# Substitutions in a minibinder against a glutamine ABC transporter

The target is a glutamine ABC transporter from Pasteurellaceae.

Target sequence, possibly a single domain: MNEQTYAMQLMKDCIPIFTVLADENRHLILKLLLDRGAMNVNQITEQLHLSRPAVSHHLKIMLQANAVSVEQIGKERFYRLAMKEEIEKIGKLVELMRQYCPSQSA

Starting binder sequence: SREEFEDVLIEFLAAAIEAILQARRVSPDGRDELFRIMEELRKELREVIKNLPPDVRARLRERVRKIREKFRQ

Predicted starting complex, target first:
């Protein structure tokens, strides 16, 4: 195993997060969660111009990409940002890319 | 291999650039925290992109051109 192979794996792992962020509606959902903390599907739907099924669909995609996590509190499911670990992966990847690139500054 | 690394690197950079451009579209005044996080990423990636070999940079530029076409209204 070398650092190049490890960096490639990290890049592949981070691509789904950016794919989530490239969609306008998913970006707005992330902004809501960042600004307001954990929210259930109904609370998110009230703030957007989407149907509840459309919001639920987006949240499923975001959950699968680890952009959000979900917690059961009482009878309701609450979604929150799960990007701390993803941000840390991106930071590590940038550091590795600086070490690999030929023009690393001294 | 070097070719595999460059292919993955270009895909990653293009995906990141698309996400950054989307953040600007949804927060044009630049005040929200998500925009600030994305702008910090852009600054970090700028150094990586600046130092790419010319042929790799050209491939990335073409990908970015197609992305910008997608964001036209």
């Amino acid at each position: 195993m070398n650092e190049q192979t490890y960096a490639m794996q990290l890049m592949k792992d981070c691509i789904p997060i950016f794919t989530v962020l490239a969609d306008e509606n998913r970006h707005l959902i992330l902004k809501l969660l960042l600004d307001r903390g954990a929210m259930n599907v109904n609370q998110i739907t009230e703030q957007l111009h989407l149907s509840r099924p459309a919001v639920s669909h987006h949240l499923k995609i975001m959950l699968q990409a680890n952009a959000v996590s979900v917690e059961q509190i009482g009878k309701e499911r609450f979604y929150r940002l799960a990007m701390k670990e993803e941000i840390e992966k991106i930071g590590k990847l940038v550091e590795l890319m600086r070490q690999y690139c030929p023009s690393q500054s001294a | 291999s070097r070719e595999e690394f460059e292919d993955v690197l270009i895909e990653f950079l293009a995906a990141a650039i698309e996400a950054i451009l989307q953040a600007r579209r949804v927060s044009p005044d630049g005040r929200d925290e998500l925009f600030r996080i994305m702008e910090e990423l852009r600054k970090e990636l700028r150094e990586v992109i600046k130092n790419l070999p010319p042929d790799v940079r050209a491939r990335l530029r073409e990908r970015v051109r197609k992305i910008r076409e997608k964001f036209r209204q």

All structures and outcomes described here are computational predictions, and none has been tested experimentally.

## Round 1: F5A+E11I+D32S+V48A

In the binder's first helix, Phe5 rests on target Gln4, Met8 and Met11, and Glu11 on target Ile15. Loop residue Asp32 forms a salt bridge with target Lys31, and Val48 in the second helix meets target Met97.

Consider the combined substitution, which tends to worsen predicted binding. The starting design remains the current lead. Ile11 keeps its partner, but both alanines only graze the target and the Lys31 bridge disappears. Lost nonpolar packing is a likely cause, although no substitution is isolated.

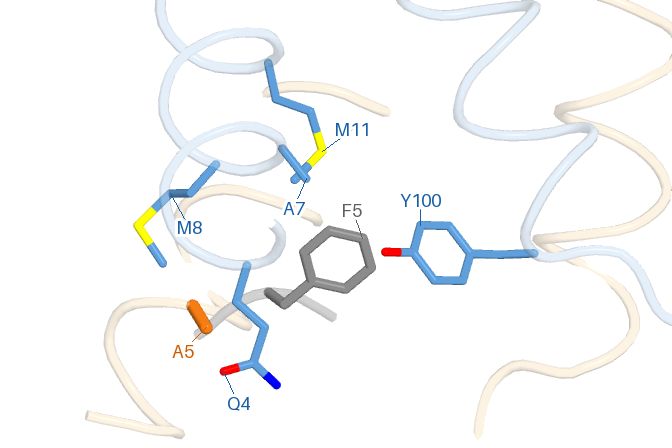
F5A with target Gln4, Met8 and Met11, showing the old side chain in gray, the new one in orange and target residues in blue. Each close-up shows one of several predicted models, with close polar atoms joined by dashes; a bond that most other predictions lack is treated as absent in the text.

## Round 2: F5E+F12M+A19I+L41Q

Binder Phe5 changes along with three residues that share target Phe18. Phe12 also contacts target Met11, Cys14, Leu93 and Met97, Ala19 also meets target Leu21, and Leu41 approaches from the second helix.

With the binder so modified, its predicted affinity falls sharply. No reliable complex emerges. Polar groups on a nonpolar surface, loss of a ring and crowding at binder position 19 could all contribute.

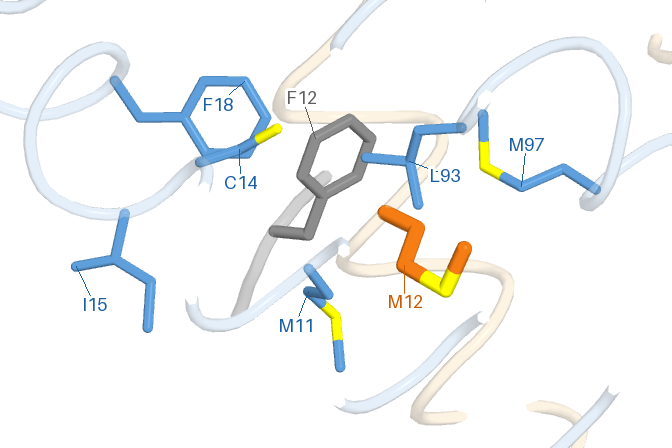
F12M with target Met11, Cys14, Phe18, Leu93 and Met97.

## Round 3: Q22H

Binder Gln22, in the first helix, hydrogen-bonds to the backbone of target Ala22 and lies against target Ala22, Asp23, Glu24 and His27.

Q22H can be thought of as a downgrade to modelled binding. Histidine preserves the hydrogen bond but loses target Glu24. A rigid ring may follow this surface less well than a flexible chain.

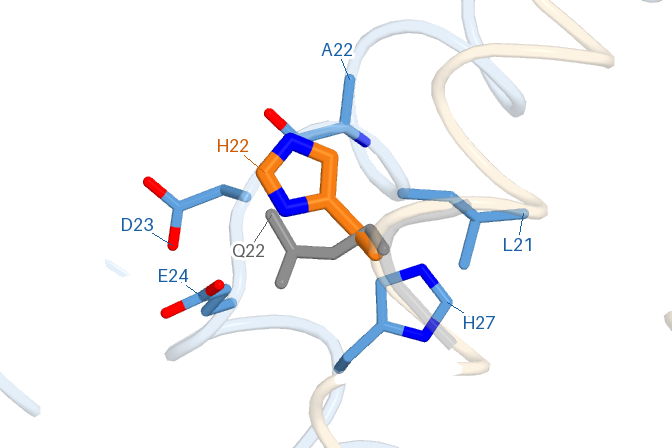
Q22H with target Ala22, Asp23, Glu24 and His27.

## Round 4: E4Q+F5Y+E11R+E18I

Along the binder's first helix, Glu4 skims target Met8, Phe5 covers target Gln4, Met8 and Met11, Glu11 meets target Ile15, and Glu18 meets target Ala22.

Predicted affinity is classed as severely compromised. These contacts persist and Tyr5 adds target Tyr100, while binder Gln22 loses target Asp23 and His27. The contacts do not readily explain so large a decline, though the shift in charge from replacing three glutamates may matter.

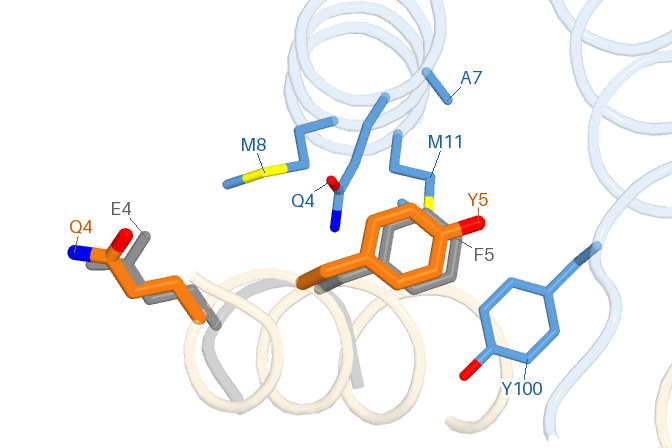
F5Y+E4Q with target Gln4, Met8, Met11 and Tyr100.

## Round 5: F5E+F12Y+L34F+E44L

Binder Phe5 and Phe12 flank target Met11. In the second helix, Leu34 touches target His27, while Glu44 rests on target Val94 and pairs with target Arg98.

The change seems to hurt predicted binding badly. Glu5 retains only target Met8, Tyr12 exchanges target Met97 for Ile15, and Phe34 moves to target Leu21, Met83 and Ile87. Leu44 stays beside the arginine but cannot form a salt bridge. Both lost packing and lost charge pairing are plausible causes.

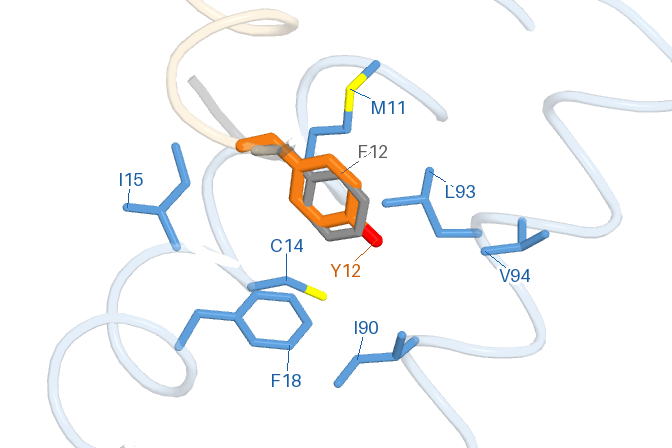
F12Y with target Met11, Cys14, Ile15, Phe18 and Leu93.

## Round 6: V8W

Binder Val8, in the first helix, lies against target Met8, Met11 and Lys12.

The modelled interaction of V8W loses strength against the current lead. Tryptophan keeps target Met11 and Lys12 but trades Met8 for Ile15, suggesting that the large ring shifts contacts without improving the fit.

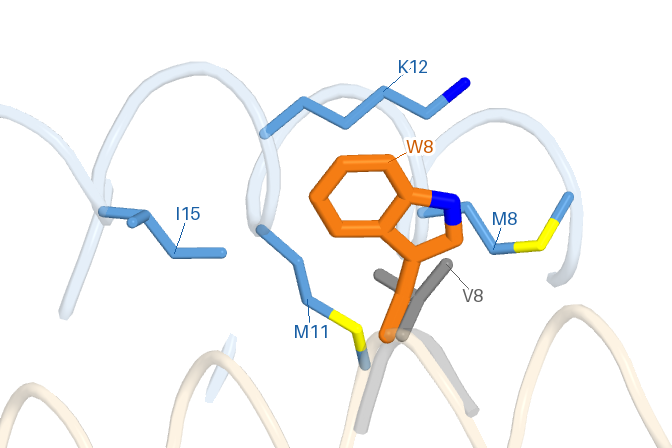
V8W with target Met8, Met11, Lys12 and Ile15.

## Round 7: V8Y+A19W+Q22Y+L45W

Aromatic residues replace binder Val8 beside target Met11, Ala19 against target Phe18 and Leu21, and Gln22 at target Ala22. Another replaces second-helix Leu45, which just reaches target Val94.

Consider this set, which tends to worsen predicted binding greatly. The binder can no longer be placed with confidence. Excess bulk is the likely problem, perhaps especially where tryptophan replaces a packed alanine.

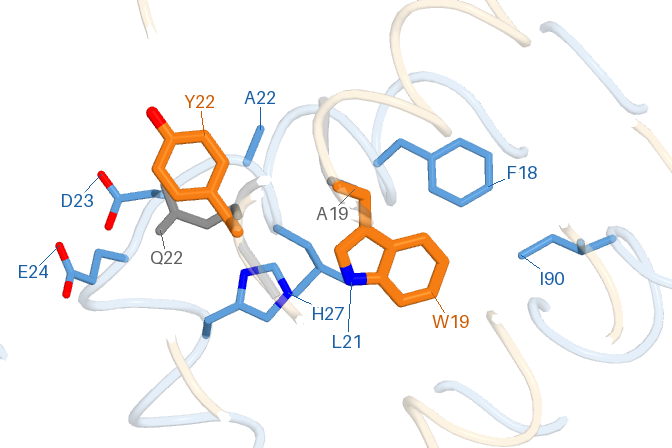
Q22Y+A19W with target Phe18, Leu21, Ala22 and His27.

## Round 8: E4D+F5K+V26I+M38Q

Binder Glu4 and Phe5 lie near target Met8. Val26 ends the first helix against target His27 and Leu28, and second-helix Met38 contacts target Leu21.

Through these substitutions, the binder's expected affinity falls steeply. Asp4 has no stable partner, Lys5 holds only target Met8, Ile26 trades target Leu28 for Glu24, and Gln38 hardly reaches target Leu21. Making two nonpolar contact residues polar probably contributes.

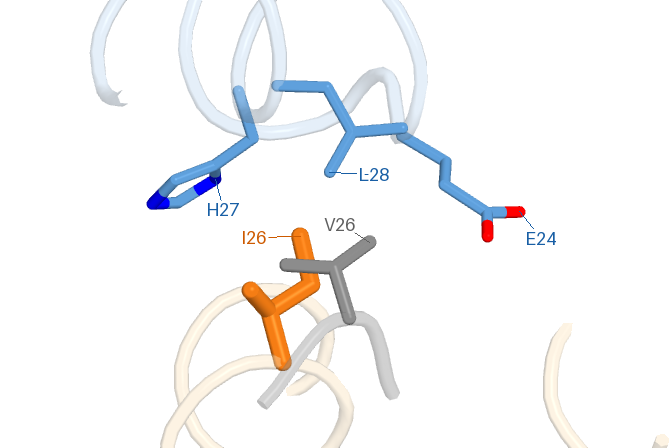
V26I with target Glu24, His27 and Leu28.

## Round 9: A16Q

Binder Ala16, in the first helix, sits against target Phe18.

A16Q amounts to a major downgrade in predicted binding. Glutamine still touches that ring, and contacts even appear elsewhere, so lost contacts are not the explanation. A long polar side chain is probably costly in a tight, nonpolar space suited to a methyl group.

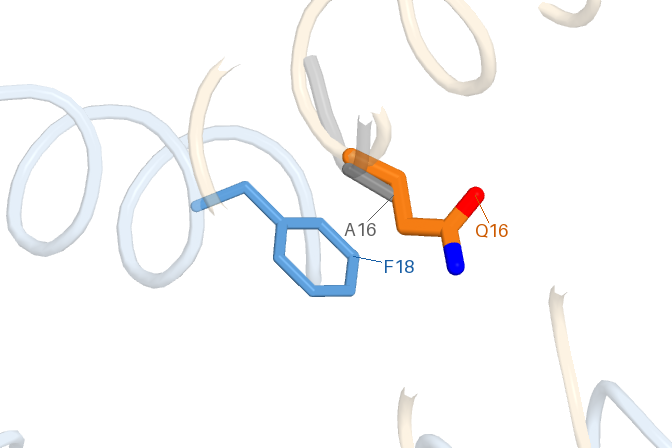
A16Q with target Phe18.

## Round 10: V48S

Binder Val48 leans on target Met97 from the second helix.

Computed affinity for V48S is compromised. Serine scarcely reaches the methionine, and binder Gln22 loses target His27. Together with the similar loss of contact for alanine in round 1, this suggests that the position needs enough nonpolar bulk to span the gap.

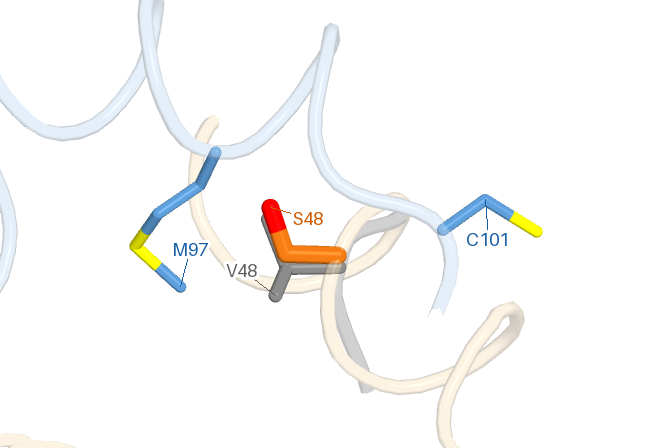
V48S with target Met97 and Cys101.

## Round 11: F12L+A19I+E33P+L34M

Binder Phe12 and Ala19 both contact target Phe18. Early in the second helix, binder Glu33 meets target Leu34, and binder Leu34 meets target His27.

This change appears to hurt modelled binding severely. No dependable bound arrangement is found. Ring loss, crowding by isoleucine and a backbone effect of proline are possible causes that cannot be separated.

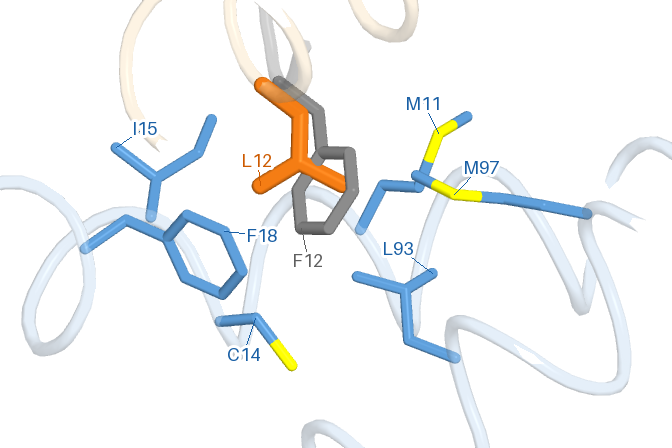
F12L with target Met11, Cys14, Phe18, Leu93 and Met97.

## Round 12: F12I

Binder Phe12 alone is replaced, within the pocket formed by target Met11, Cys14, Phe18, Leu93 and Met97.

The predicted interaction of F12I loses much strength against the current lead. Isoleucine keeps most partners but exchanges target Met97 for Ile15, as tyrosine does in round 5. Hydrophobicity alone seems insufficient, and the pocket probably favors the size and flat shape of an unsubstituted phenyl ring.

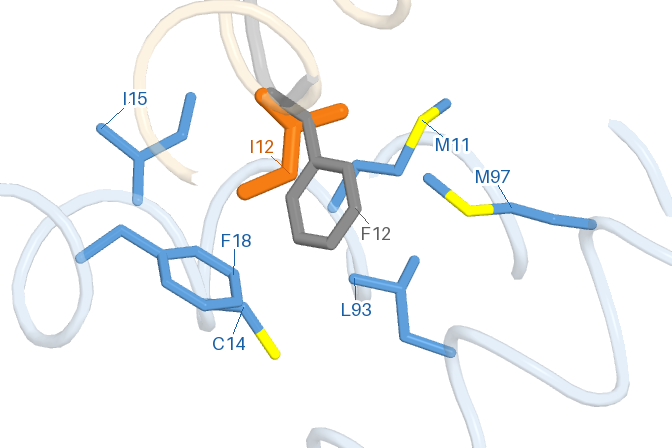
F12I with target Met11, Ile15, Phe18, Leu93 and Met97.

## Round 13: F12Y+A15L+A16G+L34I

Binder Phe12 and Ala16 press on target Phe18, Ala15 lightly brushes target Ile15 and Phe18, and binder Leu34 contacts target His27.

Consider this combination, which tends to make computed binding far worse. Its position on the target is unresolved. The added hydroxyl and larger leucine may crowd the interface, while glycine removes a packing methyl and may loosen the helix.

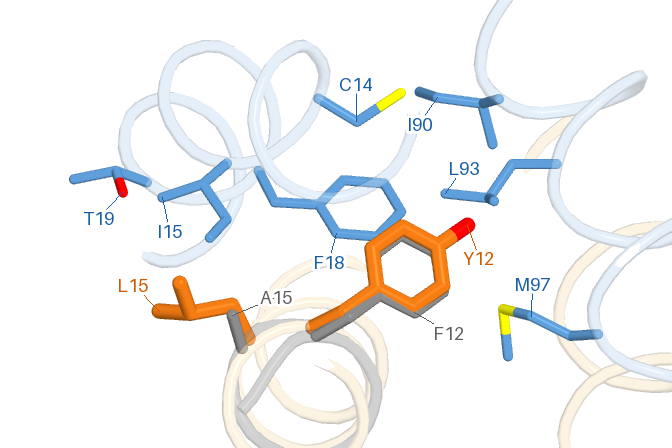
F12Y+A15L with target Cys14, Ile15, Phe18 and Leu93.

## Round 14: Q22M

Methionine replaces binder Gln22, removing the amide that hydrogen-bonds to the backbone of target Ala22.

With this modification, predicted affinity rises, and Q22M is carried forward in the current lead. Met22 lies along target Leu21, Ala22, Asp23 and Glu24. Binder Met38 shifts from target Leu21 to Phe18, and binder Leu45 gains target Met97. The salt bridge to target Lys31 is lost, as is the contact of binder Leu34 with target His27.

Histidine keeps the hydrogen bond and fares worse, whereas methionine loses it and fares better. Flexible nonpolar packing therefore appears more valuable here than that bond.

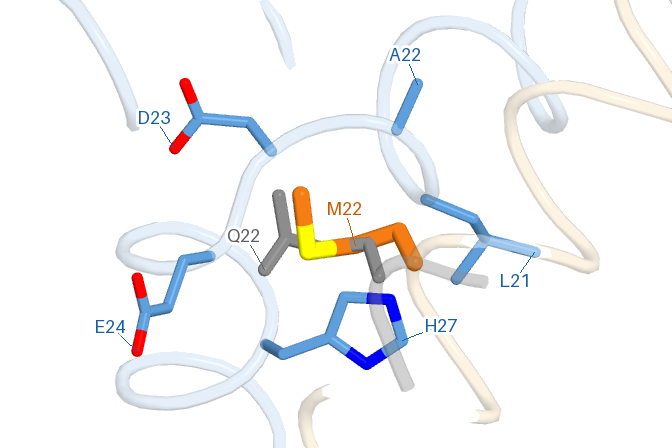
Q22M with target Leu21, Ala22, Asp23 and Glu24.

## Round 15: E11D

Binder Glu11 rests on target Ile15 from the first helix.

E11D is best regarded as neutral for predicted binding, and it is not retained. The shorter aspartate keeps the charge but only skims the isoleucine, implying that this contact contributes little.

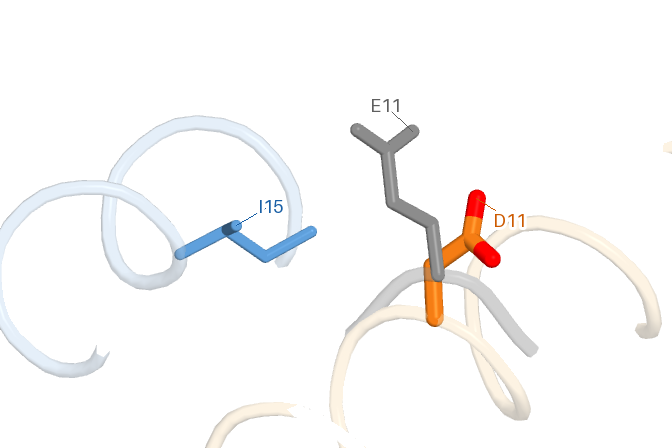
E11D with target Ile15.

## Round 16: M38N

In the current lead, binder Met38 reaches from the second helix to target Phe18.

Expected affinity for M38N is classed as compromised. Asparagine makes no lasting target contact. Binder Ala15 also loses target Phe18, and binder Leu34 loses target Leu21. As with glutamine in round 8, a polar amide seems a poor replacement for methionine on this nonpolar patch.

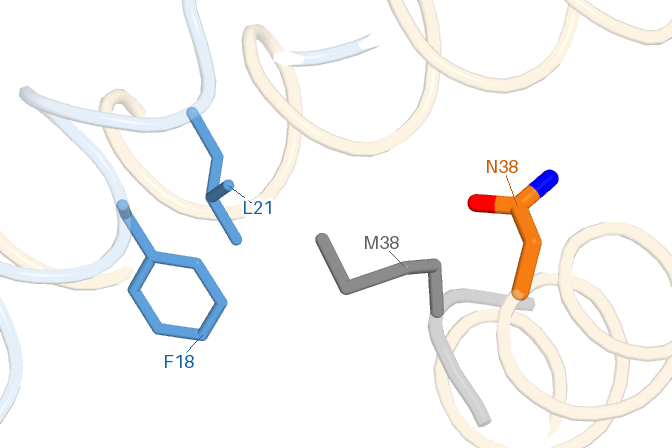
M38N with target Phe18 and Leu21.

## Round 17: E6Y+V8D+L9A+S27Y

Binder Glu6, in the first helix, and Ser27, in the loop, have no consistent target partners. Val8 contacts target Met8, Met11 and Lys12, and Leu9 contacts target Met11.

The change seems to help predicted binding, and all four substitutions join Q22M in the current lead. Tyr6 meets target Pro102, while Tyr27 lies against target His27 and hydrogen-bonds to its backbone and side chain. Asp8 forms a salt bridge with target Lys12, and both Asp8 and Ala9 keep target Met11. Nearby, the backbone of binder Ser1 hydrogen-bonds to target Gln4, Arg2 reaches target Pro102, and Phe5 gains target Tyr100.

These additions at both ends of the interface plausibly outweigh lost contacts with target Ile15 and Leu21, but no single substitution can be credited.

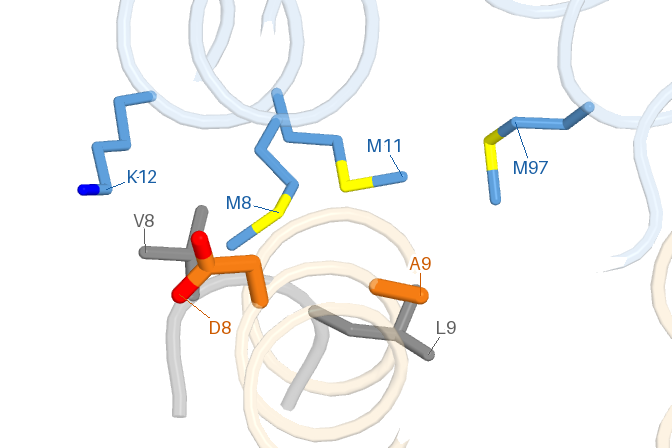
V8D+L9A with target Met8, Met11, Lys12 and Met97.

## Round 18: E4D+E11Y+D32E+E33Y

Binder Glu4 and Glu11 graze target Met8 and Ile15, respectively. In the current lead, Asp32 again bridges to target Lys31, and Glu33 rests on target Leu34.

The variant's computed interaction loses strength against the current lead. Tyr11 settles onto target Ile15, but Glu32 and Tyr33 disengage, and binder Arg2, Phe5 and Tyr6 all lose target Pro102. Loosening at both ends probably accounts for the decline. Keeping the negative charge does not preserve the salt bridge in this combination.

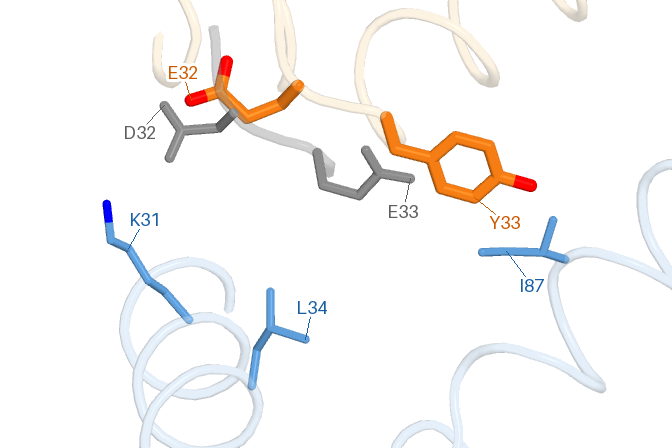
D32E+E33Y with target Lys31, Leu34 and Ile87.

## E6Y+V8D+L9A+Q22M+S27Y

The best design combines the substitutions of rounds 14 and 17. It is predicted to bind far better than the starting design, with a confidently modelled interface.

Final binder sequence: SREEFYDDAIEFLAAAIEAILMARRVYPDGRDELFRIMEELRKELREVIKNLPPDVRARLRERVRKIREKFRQ

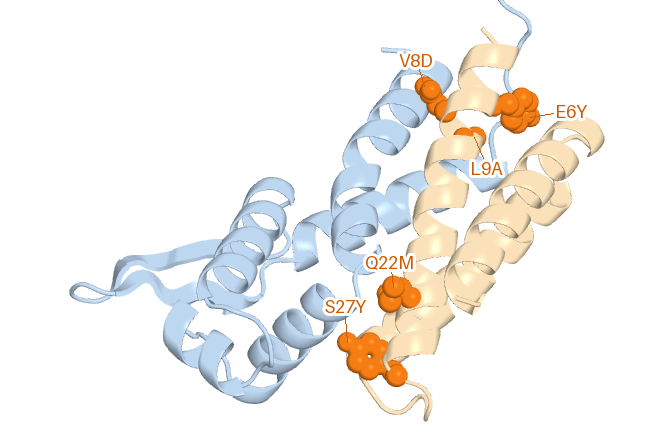
The whole final complex, with the target in pale blue, the binder in pale orange and side chains that differ from the start as orange spheres.

The predictions favor a closely fitted nonpolar center over target Met11, Phe18, Leu21 and Met97. Single substitutions support phenylalanine at binder position 12, a small alanine at 16, flexible methionines at 22 and 38, and a nonpolar valine at 48. Keeping binder Phe5 and Ala19 also looks favorable, although that evidence comes only from combined substitutions.

Around this center, the favored design places binder tyrosines at 6 and 27 against target Pro102 and His27. Its Asp8, Asp32 and Glu44 pair with target Lys12, Lys31 and Arg98, respectively. The separate value of each of these contacts is unresolved, while binder position 11 accepts either acidic residue.

The predictions disfavor replacing binder Phe12, placing polar side chains at 16, 38 or 48, and introducing rings at 8 or 22. Added bulk at 19 is also suspect, since no variant carrying it yields a reliable complex.